Our target is an ASCH domain-containing protein from the Terrabacteria group.

The target sequence: MSAAPLPEGDWIRGISVQQPHATCIVTGAKGIENRPRPWSWRGWMLLHAGQRIDRPALRVPLIARTIRGRELTTGAVIGIARLVDCHRDPEGSEPCTPWAQVGTWHLVLQDVQELPLPVPAAGQLGPWKPTEGLLERVFQQLPAFRP

The starting minibinder: GEEEDEEDEDEEKEIIKLAKRLLKIYKDKKLRKVLDKYIETDDKHAKKSFKEFKKYVKKFAKENGQ

Computed backbone of the complex, before any changes:
């Protein structure tokens, strides 16, 4: 458990991301997550690495360079981040970051913190509600966390 | 795996892609409305809305020989 009390209410949700994209986010290199529809929710997120690996992505030079030497954990929460914005690049414009996929909505993530030890968990589509037990297991590893 | 029963971003992407392809072929007004409604779905209803959207799109595809 963190040293400070955690907020009550709807302050944190889970986000499930395929590897290697989840590892790219938890390193702090990948500041956006690509989604097919916009999200309106904002707040802290448990960064959950899903069960599946996006194998074609492993061959992308930017991604390969970013994940070099790192574990591609699956089926677990590997970090936390803060969802601060959601946008889509205008048609025909330059991508906002090399990580952006054309024609997708970009979830902007800040304040990324990697967990020392992954916490096993199932994932879900969309921003999902974590159980109290999952929050306890995650935040016991982050005693300095202040929401 | 047997424990891959969670919905994820890949499945959502594929169902939206299928719906868009069906719209290009059939230009069906009701399918357009269903797709637009799903895209605008509130986050707190996303899981339920996706299940209904997927069911509709798959039924549409089957009824039209897809």
């Amino acid at each position: 458990m963190s040293a400070a009390p955690l907020p009550e209410g709807d302050w944190i949700r889970g986000i499930s991301v395929q590897q290697p994209h989840a590892t790219c986010i938890v390193t702090g290199a990948k500041g956006i997550e690509n989604r097919p529809r916009p999200w309106s929710w904002r707040g802290w997120m448990l960064l959950h690495a899903g069960q599946r690996i996006d194998r074609p992505a492993l061959r992308v030079p930017l991604i390969a360079r970013t994940i070099r030497g790192r574990e591609l954990t699956t089926g677990a929460v590997i970090g936390i981040a803060r969802l601060v914005d959601c946008h889509r690049d205008p048609e025909g414009s330059e991508p906002c970051t090399p990580w952006a996929q054309v024609g997708t909505w970009h979830l902007v993530l800040q304040d990324v913190q990697e967990l020392p030890l992954p916490v096993p968990a199932a994932g879900q589509l969309g921003p999902w509600k974590p159980t109290e037990g999952l929050l306890e297991r995650v935040f016991q590893q982050l005693p300095a966390f202040r929401p | 795996g047997e424990e891959e029963d969670e919905e994820d971003e890949d499945e959502e992407k594929e169902i939206i892609k299928l719906a868009k392809r069906l719209l290009k072929i059939y230009k069906d007004k009701k399918l357009r409305k269903v797709l637009d409604k799903y895209i605008e779905t509130d986050d707190k209803h996303a899981k339920k809305s996706f299940k209904e959207f997927k069911k509709y799109v798959k039924k549409f595809a089957k009824e039209n020989g897809q």

However plausible they look, the structures and binding effects here are all computed, not measured.

We begin with three mutations together: E to T at position 6 and E to F at position 7, in the binder's first helix, and I to M at position 39, in its second. Under these, the predicted affinity hardly moves. Neither version settles convincingly on the target, so we have no contacts to compare. The starting design remains the current lead.

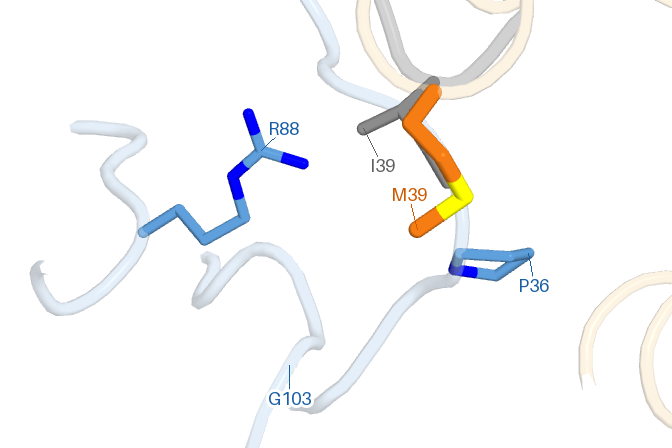
I to M at binder position 39 near target P36, R88 and G103, with the old binder laid onto the new pose, the old side chain gray, the new one orange and target residues blue. The close-ups each come from a single predicted structure, whose polar contacts are dashed; some don't hold up in repeat predictions, and the text doesn't count them.

Following D to L at position 8, predicted binding is reduced. This puts a hydrophobic side chain in place of an acid on the first helix, but with both placements uncertain, contacts cannot tell us why it hurts. We keep the aspartate.

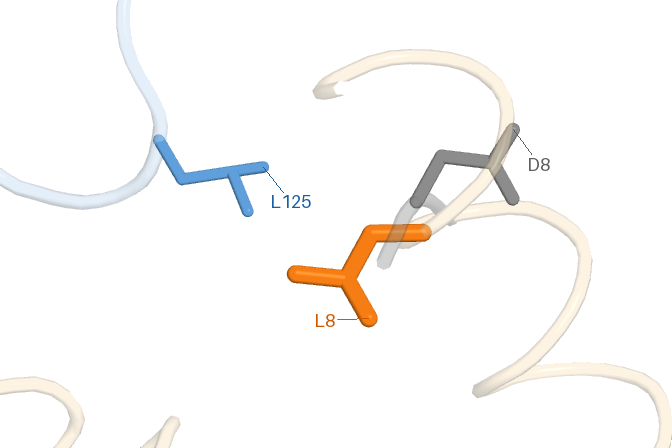
D to L at binder position 8 near target L125, with the old binder laid onto the new pose.

I to T at position 39 is worth a look, because it improves predicted binding. The binder now has a credible placement, in which the backbone of T39 hydrogen-bonds to target W105. Since the bond comes from the backbone, perhaps the smaller, more polar side chain simply lets the second helix come close. This becomes the current lead.

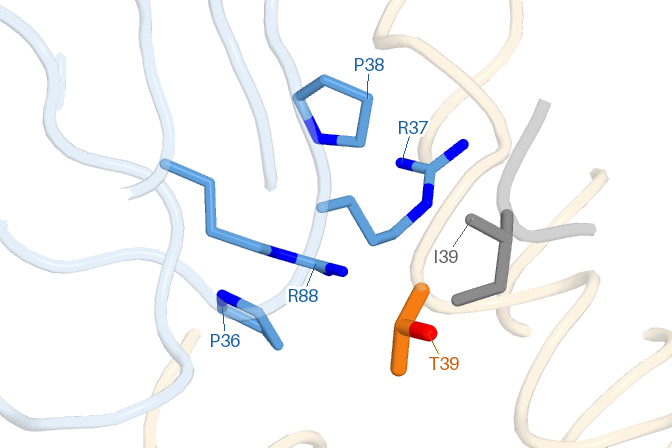
I to T at binder position 39, with target P36, R37, P38 and R88.

Under Y to D at position 38, E to L at position 40 and D to M at position 43, the modelled affinity drops sharply. In the current lead, Y38 rests against target R37, and E40 grazes target P38. D43, in the loop after the second helix, hydrogen-bonds to target P38 and S40 and lies against W39 and P127. The variant has no reliable placement, and this step alone cannot apportion the blame. We drop all three.

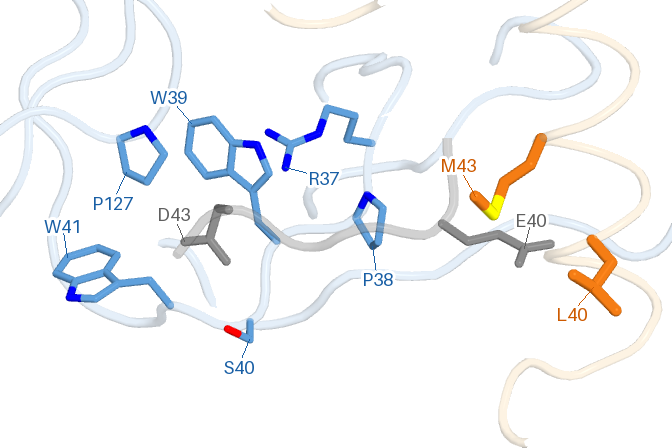
D to M at binder position 43 and E to L at position 40, laid onto the earlier pose, with target R37, P38, W39, S40, W41 and P127.

Following Y to D at position 38 on its own, predicted binding is greatly reduced, and the placement again becomes uncertain. You might expect an acid to suit target R37. But arginine also offers a long stem and a flat head for a ring to lie against, and that packing seems to be what counts here. The tyrosine stays.

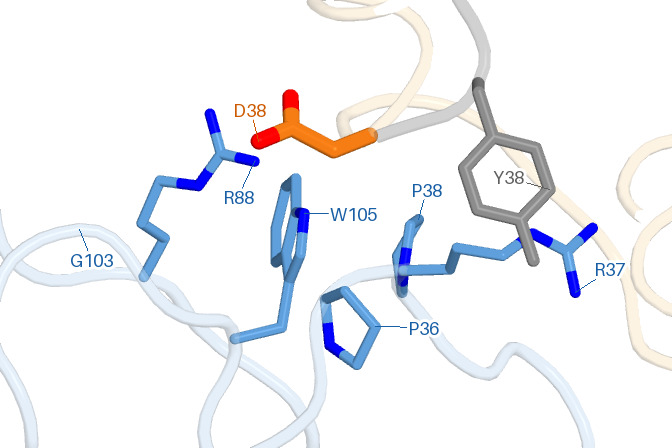
Y to D at binder position 38, laid onto the earlier pose, with target P36, R37, P38, R88, G103 and W105.

K to I at position 47, in the third helix, leaves predicted binding about where it was. The lysine hydrogen-bonds to target Q124 and leans on it, whereas isoleucine only brushes it. Elsewhere, binder Y38 gains a backbone hydrogen bond to target R37, binder D42 picks up target W39 and S40, and binder K13 loses its salt bridge to target D54. Gains and losses may cancel, and the current lead is unchanged.

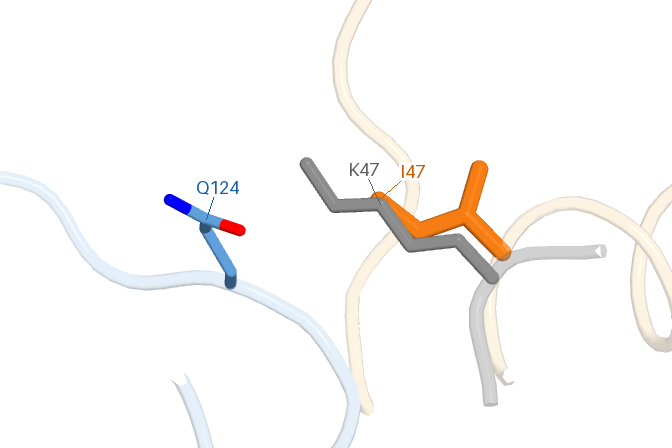
K to I at binder position 47, with target Q124.

Under K to F at position 13, in the first helix, the predicted affinity moves upward. The lysine's hydrogen bond to target Q18 and salt bridge to D54 disappear, and the phenylalanine finds no lasting partner. Binder Y38 and D42 gain contacts, but the same ones appeared in the previous step without benefit, so the contacts don't explain this result. We carry F13 forward.

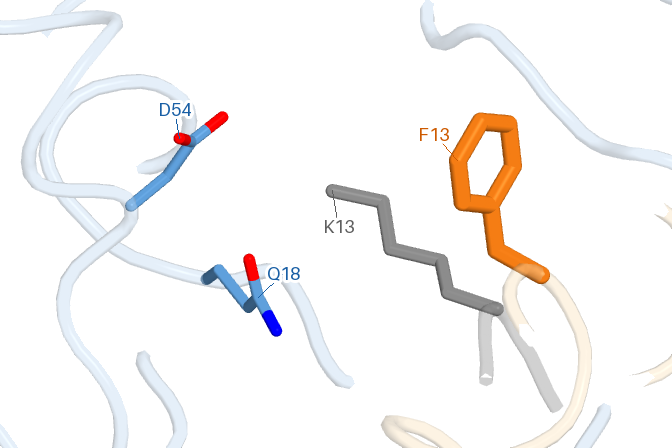
K to F at binder position 13, with target Q18 and D54.

Following E to R at position 6, E to H at position 14 and D to L at position 43, computed binding is much weaker. In the current lead, E6 sits against target G50, Q51 and G123 and hydrogen-bonds to the Q51 backbone. D43 now forms a salt bridge with target R37, while E14 has no regular partner. The variant cannot be placed reliably. Removing three acids may be costly on an arginine-rich surface, but we cannot single one out, and none of these mutations is kept.

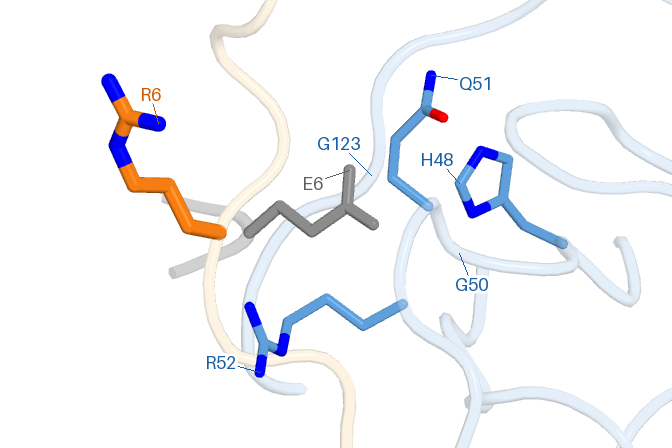
E to R at binder position 6, with target H48, G50, Q51, R52 and G123.

E to D at position 9 deserves a look, because it severely impairs predicted binding. The glutamate lies against target S16 and L125 and forms a salt bridge with R35. Aspartate keeps the charge but is one carbon shorter, and the binder loses its defined placement. In this arrangement, the shorter acid may hold its charge in an awkward spot, out of reach of R35. We leave E9 in place.

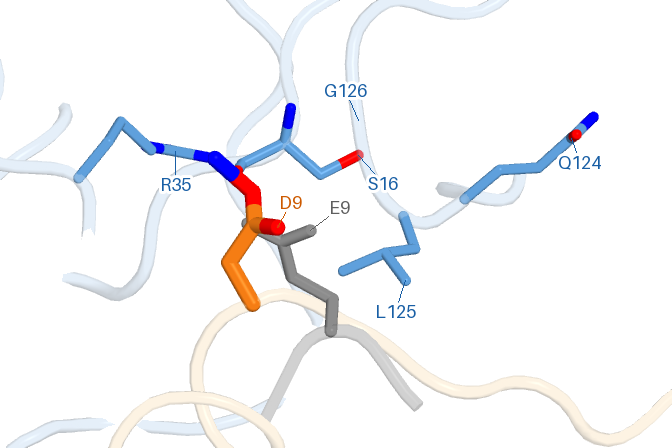
E to D at binder position 9, with target S16, R35, Q124, L125 and G126.

Under E to D at position 12, the expected affinity falls steeply, and no dependable placement remains. The glutamate has no salt bridge here; it nestles against target P36 and L125. Its nonpolar stem probably does that work, and aspartate would offer less stem while bringing the charge nearer those hydrophobic residues. Aspartate is also less comfortable in a helix. E12 stays.

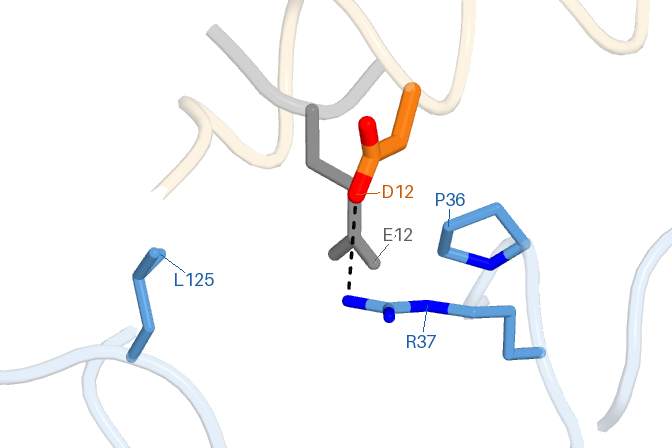
E to D at binder position 12, with target P36, R37 and L125.

Following I to Y at position 16, one helical turn further along, predicted binding is enhanced. Both side chains touch target P36, but aromatic rings pair particularly well with proline, which may explain the gain. The surroundings shift too: binder F13 now meets target Q101, while binder D10 loses a salt bridge to target R52. Y16 joins the current lead.

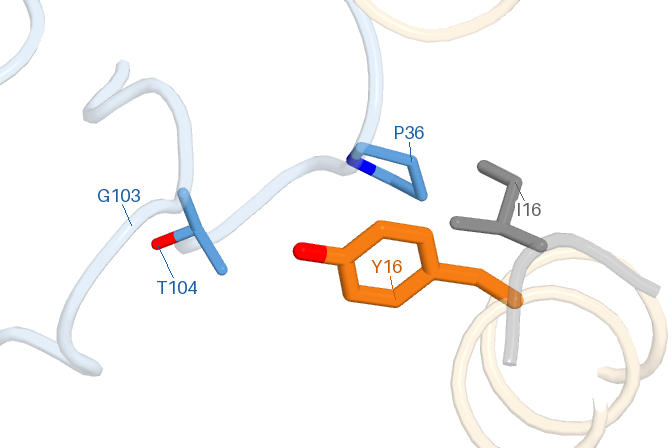
I to Y at binder position 16, with target P36, G103 and T104.

E to D at position 14 merits a look, because it improves modelled binding. The glutamate only skims target Q18 and R52, while the aspartate hydrogen-bonds to Q18 and forms a salt bridge with R52. Nearby, binder D10 gains a salt bridge to target R35. So the same shortening that hurts at positions 9 and 12 seems here to put the charge just where it can pair. We keep D14.

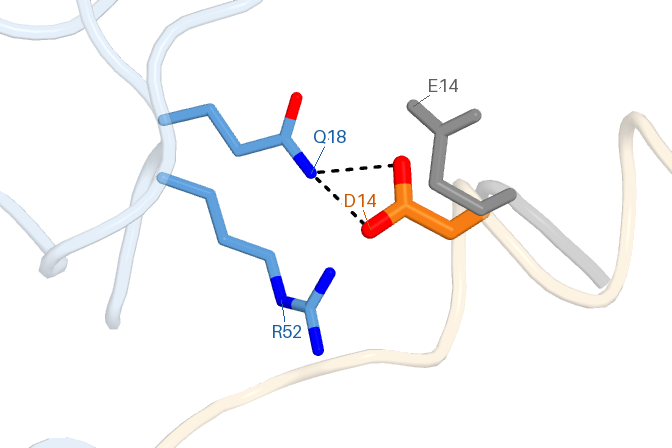
E to D at binder position 14, with target Q18 and R52.

Under E to S at position 9, K to S at position 17 and L to F at position 35, the predicted affinity rises. By now E9 has shifted to target G50, Q51, R52 and G123; the serine trades these for contact with Q124. Binder E6 gains a hydrogen bond to the target's Q51 backbone, and binder E2 and D5 meet target A122 and Q124. K17 only just reaches target D54, and neither S17 nor either residue at position 35 holds a contact. The first helix appears to reseat itself, and a small, neutral serine may fit where a short acid did not. We cannot credit any one mutation, and all three go forward.

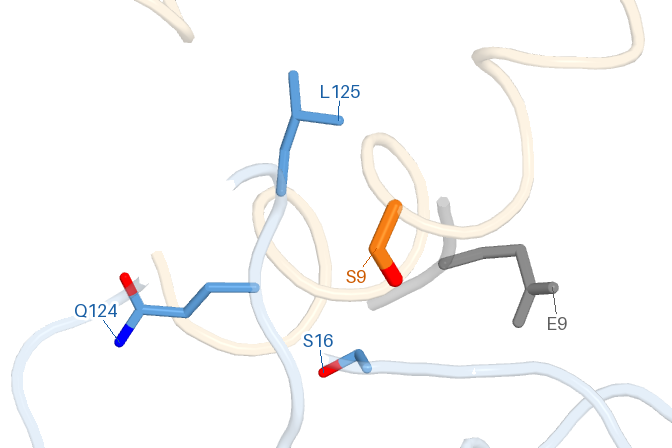
E to S at binder position 9, with the old binder laid onto the new pose and target S16, Q124 and L125.

Following Y to Q at position 16, predicted binding is sharply reduced. The tyrosine at this point covers both target P36 and T104, whereas glutamine retains only P36. Binder S9 and D10 also lose contacts with target Q124 and Q18, respectively. Isoleucine, tyrosine and glutamine all reach the proline, so the advantage likely lies in the ring's broad surface. We stay with tyrosine.

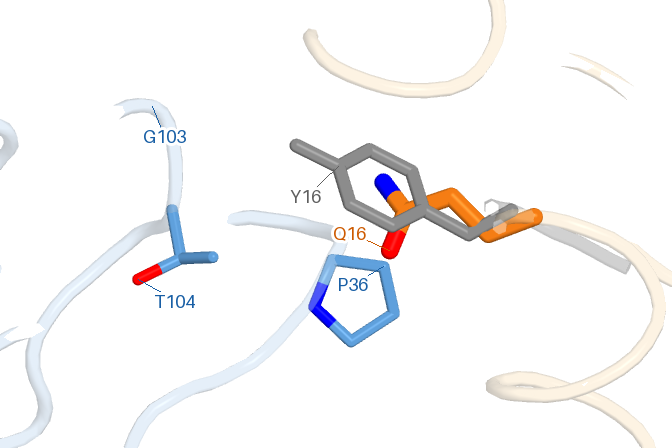
Y to Q at binder position 16, with target P36, G103 and T104.

D to Y at position 42 is worth examining, because it greatly weakens predicted binding. This loop aspartate tucks against target P38 and W39 and hydrogen-bonds to both the backbone and the side chain of S40. With tyrosine, the placement becomes uncertain. A bulky ring probably cannot reproduce those short-range bonds, so we retain D42.

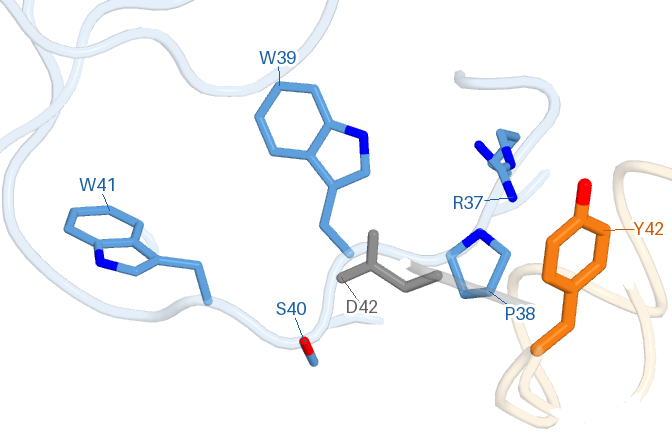
D to Y at binder position 42, laid onto the earlier pose, with target R37, P38, W39, S40 and W41.

Under D to Y at position 43, the computed affinity plunges. The aspartate forms a salt bridge with target R37, which tyrosine cannot make, and the variant has no trustworthy placement. Methionine and leucine here also belonged to variants that fared badly, though alongside other mutations. All three results fit a need for the acid, and D43 stays.

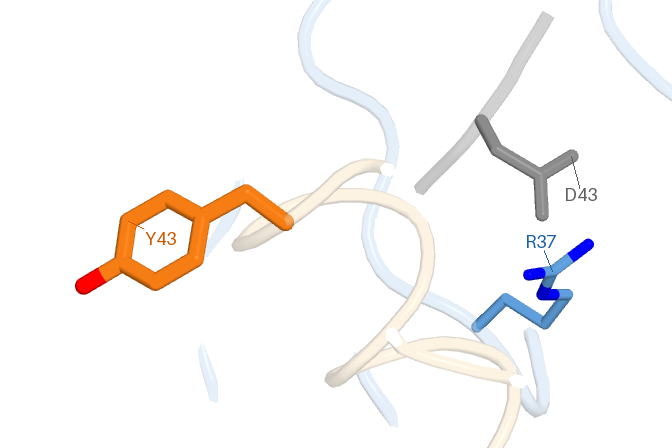
D to Y at binder position 43, laid onto the earlier pose, with target R37.

That leaves the current lead as our best design, with a confidently modelled interface and far better predicted binding than the start. It carries serine at positions 9 and 17, phenylalanine at 13 and 35, aspartate at 14, tyrosine at 16 and threonine at 39.

Its sequence: GEEEDEEDSDEEFDIYSLAKRLLKIYKDKKLRKVFDKYTETDDKHAKKSFKEFKKYVKKFAKENGQ

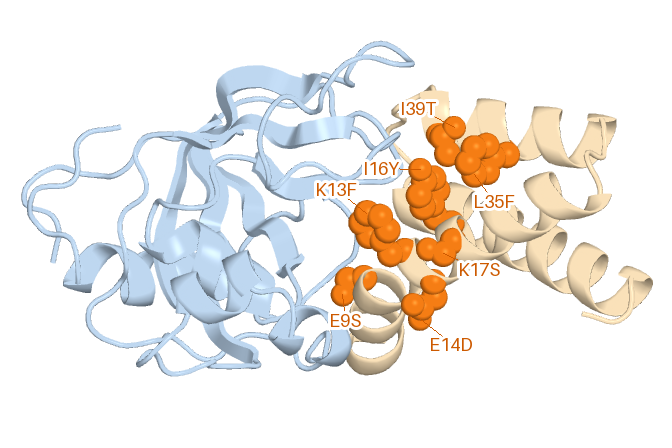
The whole final complex, with the target pale blue, the binder pale orange and the side chains that differ from the start as orange spheres.

So what does this target want? Along the binder's first helix, the predictions favor nonpolar surface around target P36: the glutamate stem at position 12, tyrosine at 16, and phenylalanine at 13, which ends up against target N34, R35, P36 and T104. They favor aspartate at 14 to pair with target R52. The start of that helix follows target A122 to L125, with E6 bonding to the backbone of target Q51 and G123, although neither E6 nor S9 was tested in isolation.

At the end of the second helix and in the following loop, the predictions favor tyrosine at 38 against target R37, threonine at 39 with its backbone bonded to target W105, and aspartates at 42 and 43 for target S40 and R37.

They argue against swapping those loop acids for bulky side chains, giving up the rings at 16 or 38, or shortening the acid to aspartate at 9 or 12. In these models, an acid helps when its length and position suit its partner, and a ring helps where it has a surface to lie on.